Editing a minibinder against a Dyadobacter lipocalin-like protein

The target is a lipocalin-like domain-containing protein from Dyadobacter, possibly just one domain of it.

Target sequence: MKKTLFILTFLAFVQCRESRKVDPEPLPEIASIAGKWRVIAYSRASGDSLITDTVTTENAAFYVFRYDGVLVNENGYRPCCLPQNYFLNENFFEAKPLKPVESDPACQYVYCGGCPEMTLTTPTADNLLMETCKGTYTSLVREK

Starting binder sequence: NPPLYSNEEAFDMYERNTGTADAIKILIDILIAEGEPEDEELIETLRILLTITEMMAAMTNREIRERMRQQ

In silico complex, binder last:
Amino acid sequence: MKKTLFILTFLAFVQCRESRKVDPEPLPEIASIAGKWRVIAYSRASGDSLITDTVTTENAAFYVFRYDGVLVNENGYRPCCLPQNYFLNENFFEAKPLKPVESDPACQYVYCGGCPEMTLTTPTADNLLMETCKGTYTSLVREK
Amino acid sequence: NPPLYSNEEAFDMYERNTGTADAIKILIDILIAEGEPEDEELIETLRILLTITEMMAAMTNREIRERMRQQ
């Protein structure tokens, strides 16, 4: 009896308070990449060689694929020079958020090289390979 | 036809129902841990409410997904 009254009062309180921000479930098309990713290496082709520069955890950049497939940095802005449409494991995806997502204000000072396509592959559930220009790769690991 | 509720309202509904479902799960876990026999009927009532609340969240999530695809 007293537990029922207490529980009903508690649930009414939960309903009246401001809800925590909770994103919807990721779209099935991009569920495999949804979440936060930490850059661990950059690679580029140079002749017949691949030159790889590893990134320390201290200097790591982070990217987030949102539930709607929008790519953002850790501050929630669209990063400079990266498109919002991409190929994920050979399947094209175009992010169409219901609310506008702002570009990073710093992007007004950045010149972008004009590689229009981004190709994403997931060798494992926790590894992401991003190709932004042919022969230019960013390797990421899922941030826990 | 215009939607019954705005995009902002859809996200708010999803957030509220998801938060309420989480609270109900916690309450059920607490009652099970106490293990009192007189709480069995209350636990079953909460399970029904949880199911309804999760269905409402899922319906709202589906609506959000559909709106994104219609753009």
């Amino acid at each position: 009896m007293k537990k029922t009254l207490f529980i009903l009062t508690f649930l009414a309180f939960v309903q009246c308070r401001e809800s925590r921000k909770v994103d919807p479930e990721p779209l099935p098309e991009i569920a495999s990449i949804a979440g936060k990713w930490r850059v661990i290496a950059y690679s580029r082709a140079s002749g017949d060689s691949l030159i790889t520069d590893t990134v320390t955890t201290e200097n790591a950049a982070f990217y987030v694929f949102r539930y709607d497939g929008v790519l953002v940095n850790e501050n929630g802005y669209r990063p400079c020079c990266l498109p919002q449409n991409y190929f994920l494991n050979e399947n094209f995806f175009e992010a169409k958020p219901l609310k506008p997502v702002e570009s990073d204000p710093a992007c007004q000072y950045v010149y972008c090289g004009g590689c229009p396509e981004m190709t994403l592959t997931t060798p494992t559930a926790d590894n992401l390979l991003m190709e932004t220009c042919k022969g230019t790769y960013t390797s990421l690991v899922r941030e826990k | 036809n215009p939607p019954l509720y705005s995009n902002e309202e859809a996200f708010d509904m999803y957030e509220r129902n998801t938060g309420t479902a989480d609270a109900i799960k916690i309450l059920i876990d607490i009652l099970i841990a106490e293990g009192e026999p007189e709480d069995e009927e209350l636990i079953e009532t909460l399970r029904i409410l949880l199911t309804i609340t999760e269905m409402m969240a899922a319906m709202t999530n589906r609506e959000i997904r559909e709106r994104m695809r219609q753009q």

Every structure and outcome here is a computer prediction, with nothing measured in a lab.

1. Does the binder edit G19->N do anything to predicted binding? Result: Yes, it strengthens it. Glycine, in the binder's first helix, only grazes target V14. Asparagine rests against target S19 and hydrogen-bonds to the backbone of target R20, probably giving that loop a polar anchor that glycine cannot offer. This candidate becomes the reference, the design that further edits build on and are compared with.

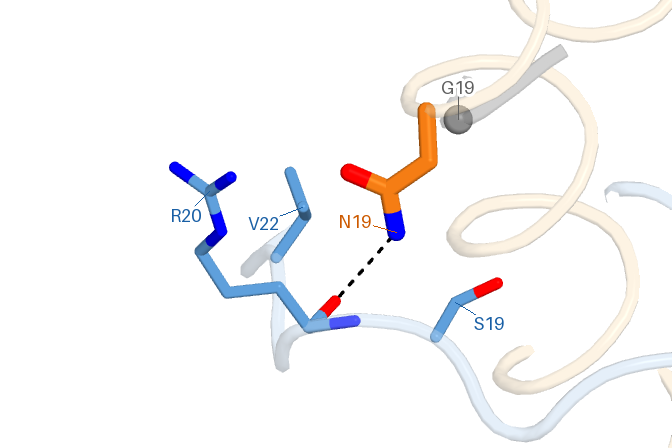
G19->N beside target S19, R20 and V22, with the old side chain gray, the new one orange and target residues blue. Dashes in these pictures mark polar contacts in a single prediction; a bond that most other predictions lack is treated as absent in the text.

2. True or false: Y14->S, N19->F and L49->F together boost predicted affinity. Result: False; it drops sharply, and the candidate cannot be placed reliably on the target. In the reference, binder Y14 lies against target D23 and P24, N19 bonds to the target R20 backbone, and L49 skims target L11. Losing both a ring and a polar anchor could explain the drop, but the edits cannot be judged separately.

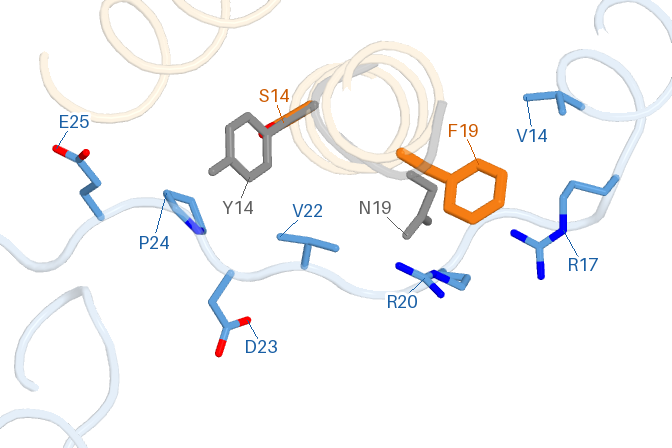
N19->F and Y14->S, with target R20, V22, D23 and P24.

3. For predicted binding, is the candidate with L42->F, L49->F and R67->P an upgrade or a downgrade? Result: A large downgrade, with no dependable binding arrangement. All these positions lie in the binder's second helix, where L42 meets target T4 and I7, L49 brushes target L11, and R67 leans on target L98. Bigger rings may crowd the target's helix and proline may distort the binder's, though neither idea is tested alone.

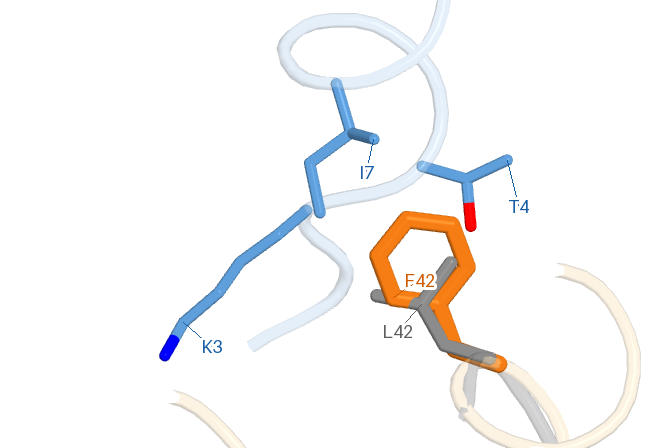
L42->F laid onto the earlier design's pose, near target K3, T4 and I7.

4. Do F11->K, I24->L and R67->I change predicted binding? Result: Yes, they weaken it greatly, leaving the binder's position uncertain. In the reference, binder F11 nestles among target P24, Y67, L98 and K99, while I24 touches target L11 and R67 touches target L98. A positive charge in that largely nonpolar pocket is a plausible culprit, but the other edits may contribute.

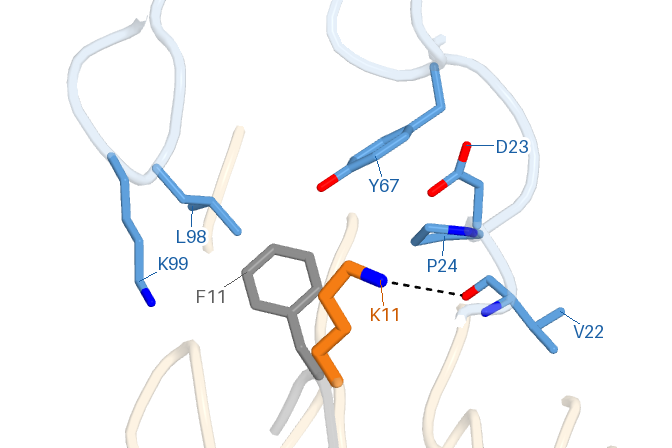
F11->K among target P24, Y67, L98 and K99.

5. True or false: Y14->A, R16->Q and Q71->N raise predicted affinity. Result: False; it falls steeply, and no trustworthy complex emerges. Alanine removes the ring that covers target D23 and P24. Binder R16 has only glancing contact with target Q15 and S19, while the terminal Q71 hydrogen-bonds with target K96 and touches target L98. The missing ring is a suspect, though it is not isolated here.

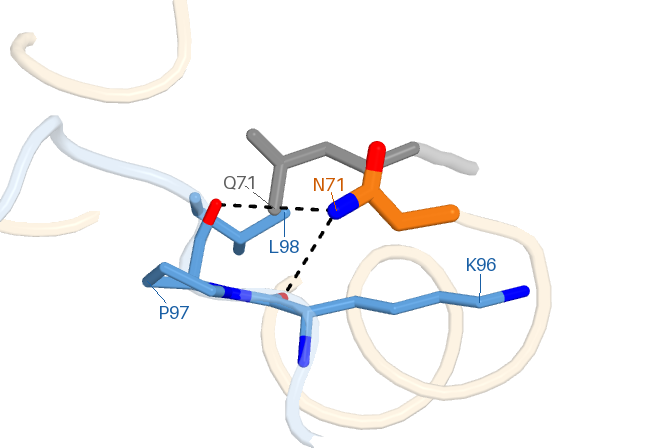
Q71->N next to target K96, P97 and L98.

6. Are F11->S, E34->L and N61->W a step up or down for predicted binding? Result: A long step down, and the model cannot say where the binder sits. Serine is too small to fill F11's pocket, leucine cannot keep E34's salt bridge to target K3, and tryptophan replaces a compact amide that bonds to the target E25 backbone. Any of these could be costly.

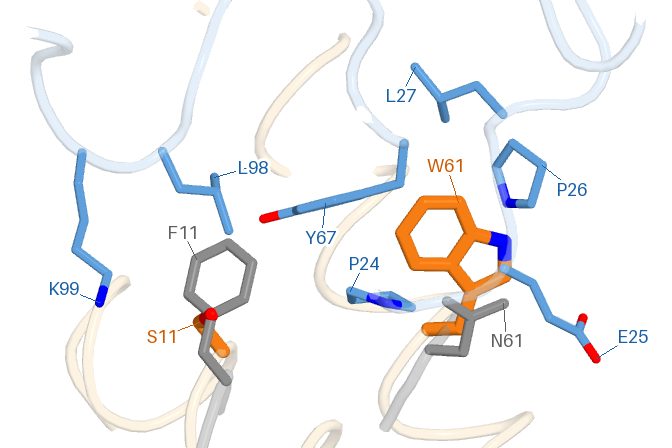
N61->W and F11->S, with target P24, E25, Y67 and L98.

7. Does Y14->F make any difference to predicted binding? Result: Yes, it weakens it. Phenylalanine still covers target D23 and P24 and also reaches V22. Binder E8 gains a salt bridge to target K99 and N61 meets target P24, but N19 loses target S19 and R65 loses target P28. These mixed shifts give no clear explanation; tyrosine's hydroxyl may simply suit the polar surroundings of target D23.

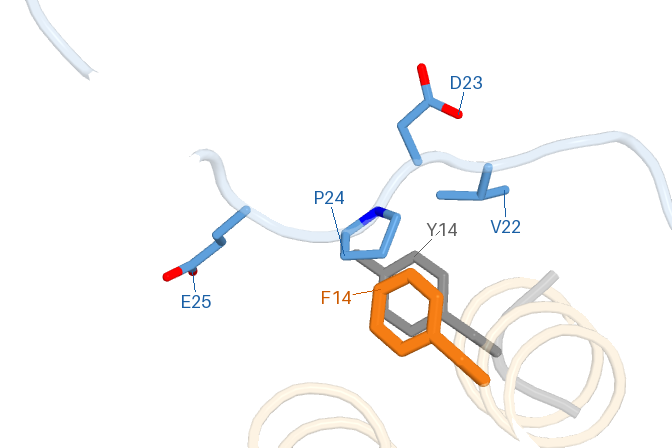
Y14->F against target V22, D23, P24 and E25.

8. True or false: E15->S improves predicted affinity. Result: True, it goes up. Glutamate lies against target K21 and V22, whereas serine hydrogen-bonds to the V22 backbone. Binder Y14 now reaches target V22 and R65 bonds to the target P26 backbone, although N19 and Q71 each give up some packing. A small hydroxyl probably lets the target loop settle closer. This candidate is the new reference.

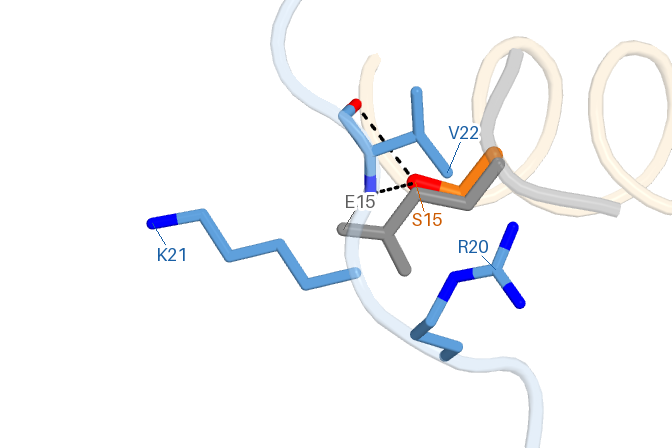
E15->S alongside target R20, K21 and V22.

9. For predicted binding, is E36->L an upgrade or a downgrade? Result: Neither; a sideways move. Binder E36, in the loop between the helices, forms a salt bridge with target K3, which leucine merely brushes. The bridge seems dispensable, perhaps because binder E34 and D39 also pair with that lysine. The reference keeps E36.

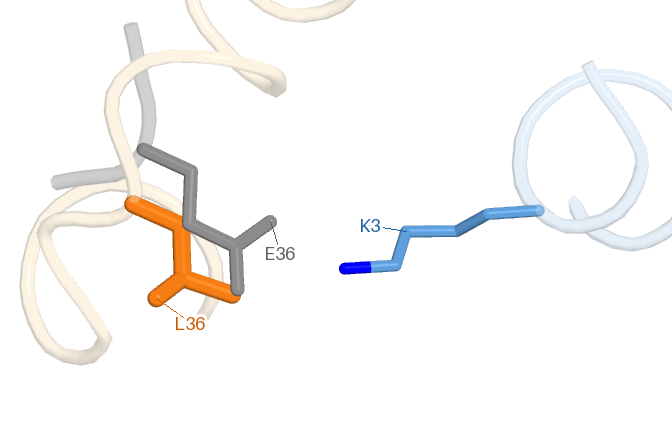
E36->L near target K3.

10. Does S15->D affect predicted binding? Result: Yes, it weakens it severely. Aspartate keeps the hydrogen bond to the target V22 backbone, yet binder N19 loses its packing and backbone bond with target R20, and binder D22 loses a salt bridge to the same arginine. Glutamate is tolerated here in the starting design, so charge alone is an unlikely cause. A carboxylate held on a shorter side chain may push the loop out of place.

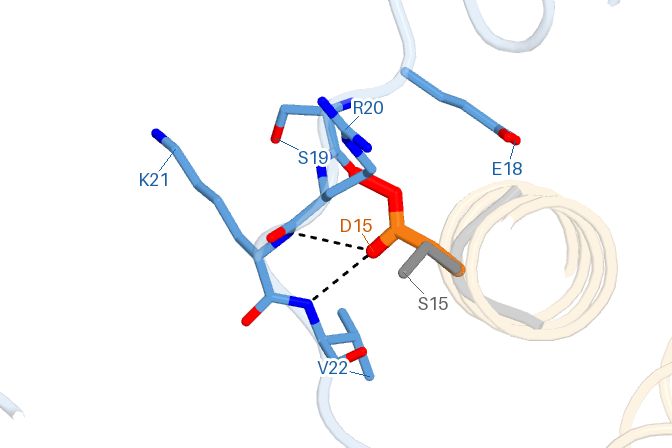
S15->D beside the target stretch from E18 to V22.

11. True or false: S15->M, N19->H and L27->Y boost predicted affinity. Result: False; it plunges, and the binder has no reliable placement. The edits replace the small polar groups that hold target V22 and R20, along with the leucine lying against target I7, F10 and L11. Every replacement is larger, so crowding is possible, but no single edit can be blamed.

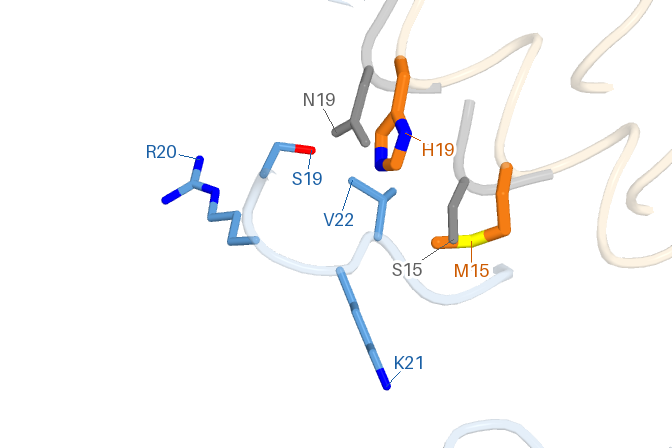
N19->H and S15->M, with target S19, R20, K21 and V22.

12. Is the candidate with N19->A, I24->F and M68->H an upgrade or a downgrade for predicted binding? Result: A major downgrade, with no credible docked structure. Alanine cannot reproduce N19's hydrogen bonds to target R20, and phenylalanine adds bulk beside target L11. Histidine is more polar and less pliable than M68, which fits among target L27, Y67, D68 and L98. The share of each edit is unknown.

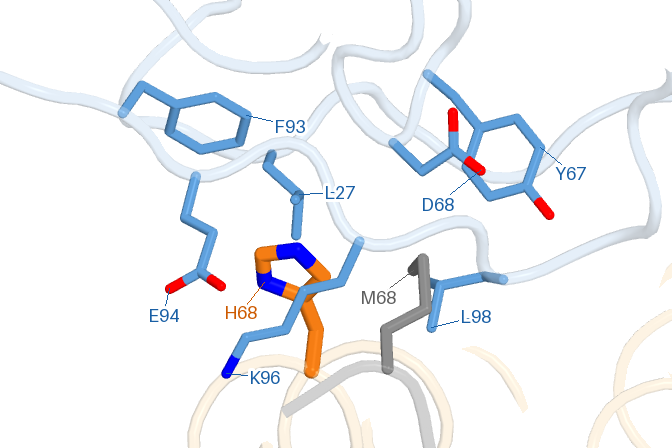
M68->H amid target L27, Y67, D68 and L98.

13. Does Q71->L do anything to predicted binding? Result: Yes, it weakens it. The binder's last residue still bonds to target K96 through its own backbone, but loses its side-chain hydrogen bonds to the backbone of target K96 and P97. Leucine instead rests on target K96 and L98, and binder N61 gains contact with target E25. That packing apparently cannot replace the amide's bonds.

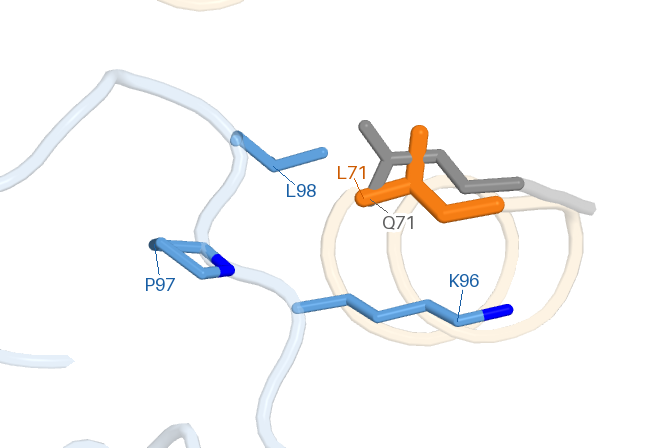
Q71->L by target K96, P97 and L98.

14. True or false: E34->D, N61->Y and R65->K increase predicted affinity. Result: False; it decreases a great deal, and the binding arrangement becomes uncertain. In the reference, binder E34 pairs with target K3, N61 bonds to the target E25 backbone, and R65 bonds to the target P26 backbone while lying along L27 and P28. Aspartate and lysine preserve charge but shorten reach, and tyrosine adds bulk; any of these might matter.

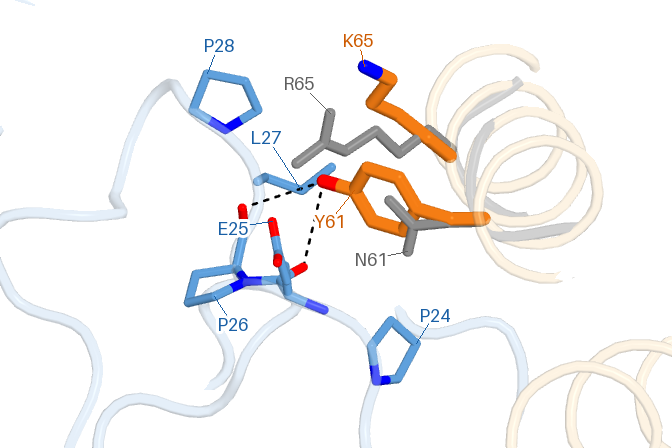
N61->Y and R65->K along target P24 to P28.

15. Do L46->F, R65->L and R69->L upgrade or downgrade predicted binding? Result: They downgrade it heavily. F46 keeps leucine's contact with target I7, but L65 only skims target L27, giving up the bond to P26 and the contact with P28. L69 forfeits a salt bridge to target E29, and binder I24 loses target L11. The lost arginine interactions are a likely cause, though the edits are not separated.

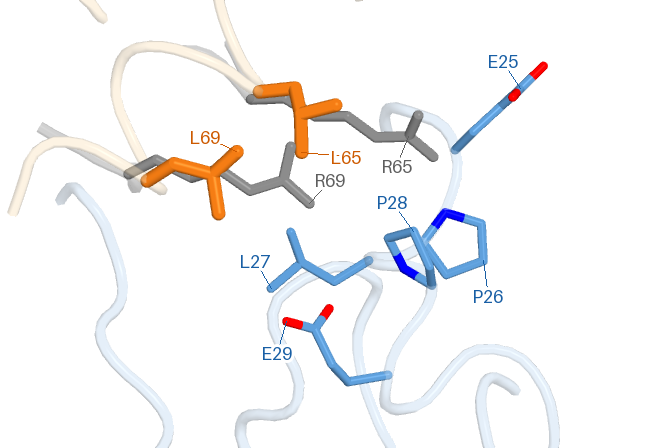
R65->L and R69->L facing target E25 to E29.

16. Does L27->V alter predicted binding? Result: Not really, it is neutral. Binder L27 touches target I7, F10 and L11, while the shorter valine reaches only I7. Binder L31 picks up contact with target I7, which may compensate. The reference retains leucine.

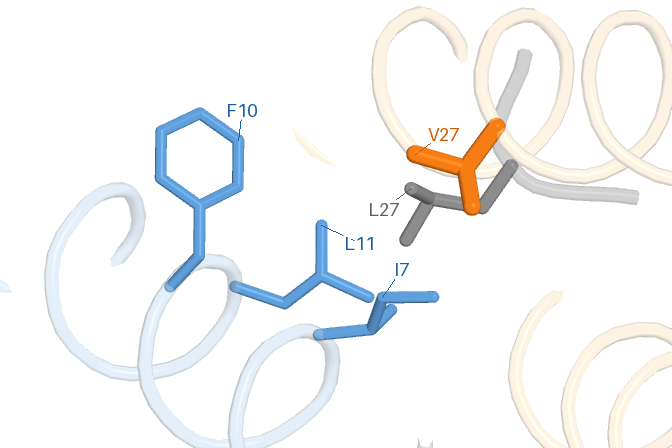
L27->V opposite target I7, F10 and L11.

17. True or false: N7->D, N17->Y and N61->Q boost predicted affinity. Result: True, it rises. Binder position 7 touches target L98 both before and after, and position 17 has no lasting target contact either way. Q61 keeps the bond to the target E25 backbone and adds packing with P24 and E25. Binder R65 also bonds to that backbone but loses target P28, and M68 loses target Y67 and D68. Glutamine's extra reach may help, but the gain belongs to the set, which is carried into the new reference.

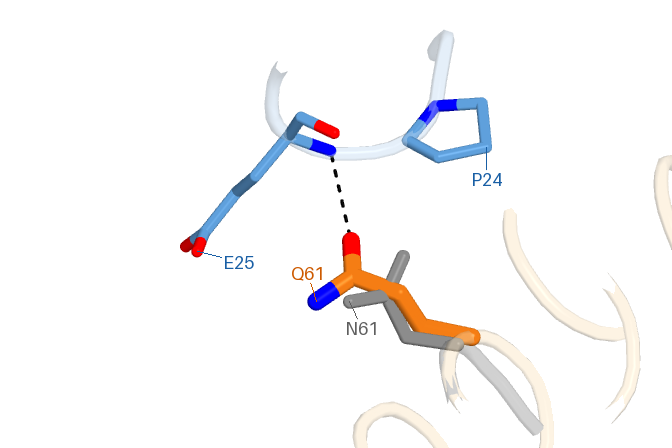
N61->Q next to target P24 and E25.

18. For predicted binding, is E8->T an upgrade or a downgrade? Result: A steep downgrade. Binder E8 only grazes target K99, and threonine makes no persistent target contact, while binder L42 gains contact with target K3 and T4. The contacts do not explain so large a loss; a missing attraction between glutamate and lysine is one possibility. E8 stays.

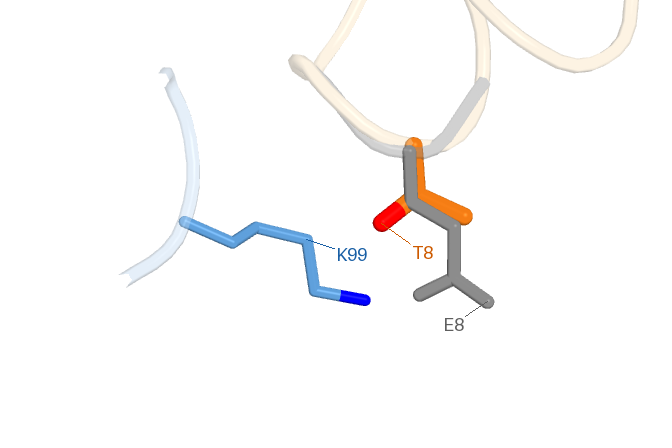
E8->T near target K99.

19. Does E8->M change predicted binding? Result: Yes, it weakens it greatly. Methionine brushes target K99 just as glutamate does, so contacts again reveal little. Because methionine is long and favors helices, its shared outcome with threonine suggests that the negative charge is what matters. The reference is unchanged.

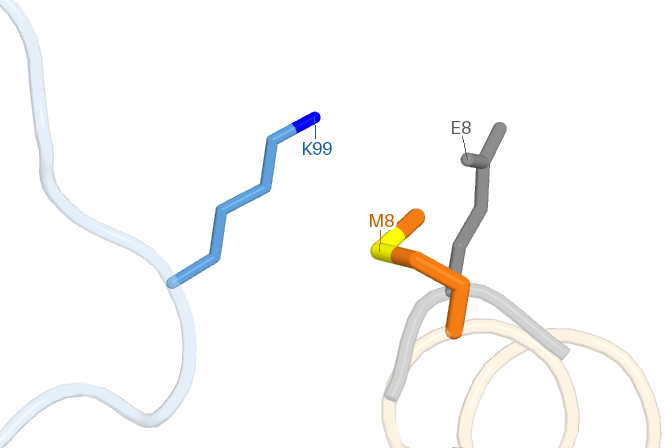
E8->M near target K99.

The best design is candidate 17, carrying N7->D, E15->S, N17->Y, G19->N and N61->Q. It is predicted to bind far better than the starting design, with a confidently modelled interface.

Final binder sequence: NPPLYSDEEAFDMYSRYTNTADAIKILIDILIAEGEPEDEELIETLRILLTITEMMAAMTQREIRERMRQQ

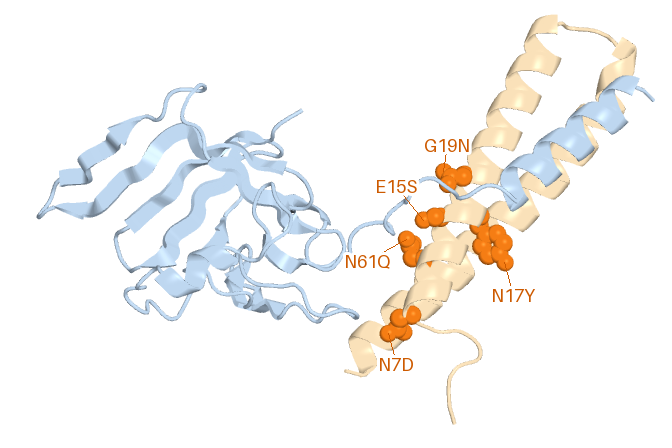
The whole final complex, with the target pale blue, the binder pale orange and side chains that differ from the start as orange spheres.

What does this target want from a binder? Along the target loop from R20 to P26, the predictions favor polar side chains that hydrogen-bond to its backbone: binder S15 to V22, N19 to R20, Q61 to E25, and R65 to E25 and P26. Binder Q71 does the same job at target K96 and P97. Single edits support S15, N19 and Q71, while the evidence for Q61 and R65 comes from combinations.

The modelled nonpolar contacts center on binder F11, among target P24, Y67 and L98, and Y14, over target V22 to P24, with M68 meeting target L27 and L98. Aliphatic binder residues I24, L27, L42 and L46 line the target's helix around I7 and L11, and position 27 tolerates valine. Acidic E34 and D39 pair with target K3, leaving E36 replaceable, and glutamate is favored at binder position 8 despite its faint contact with target K99.

The predictions argue against aspartate at binder position 15, phenylalanine at 14, leucine at 71, and threonine or methionine at 8. More tentatively, since these edits appear only in combination, they discourage removing the rings at 11 and 14, putting aromatic bulk at 19 or 61, and swapping the arginines at 65 and 69 for leucine.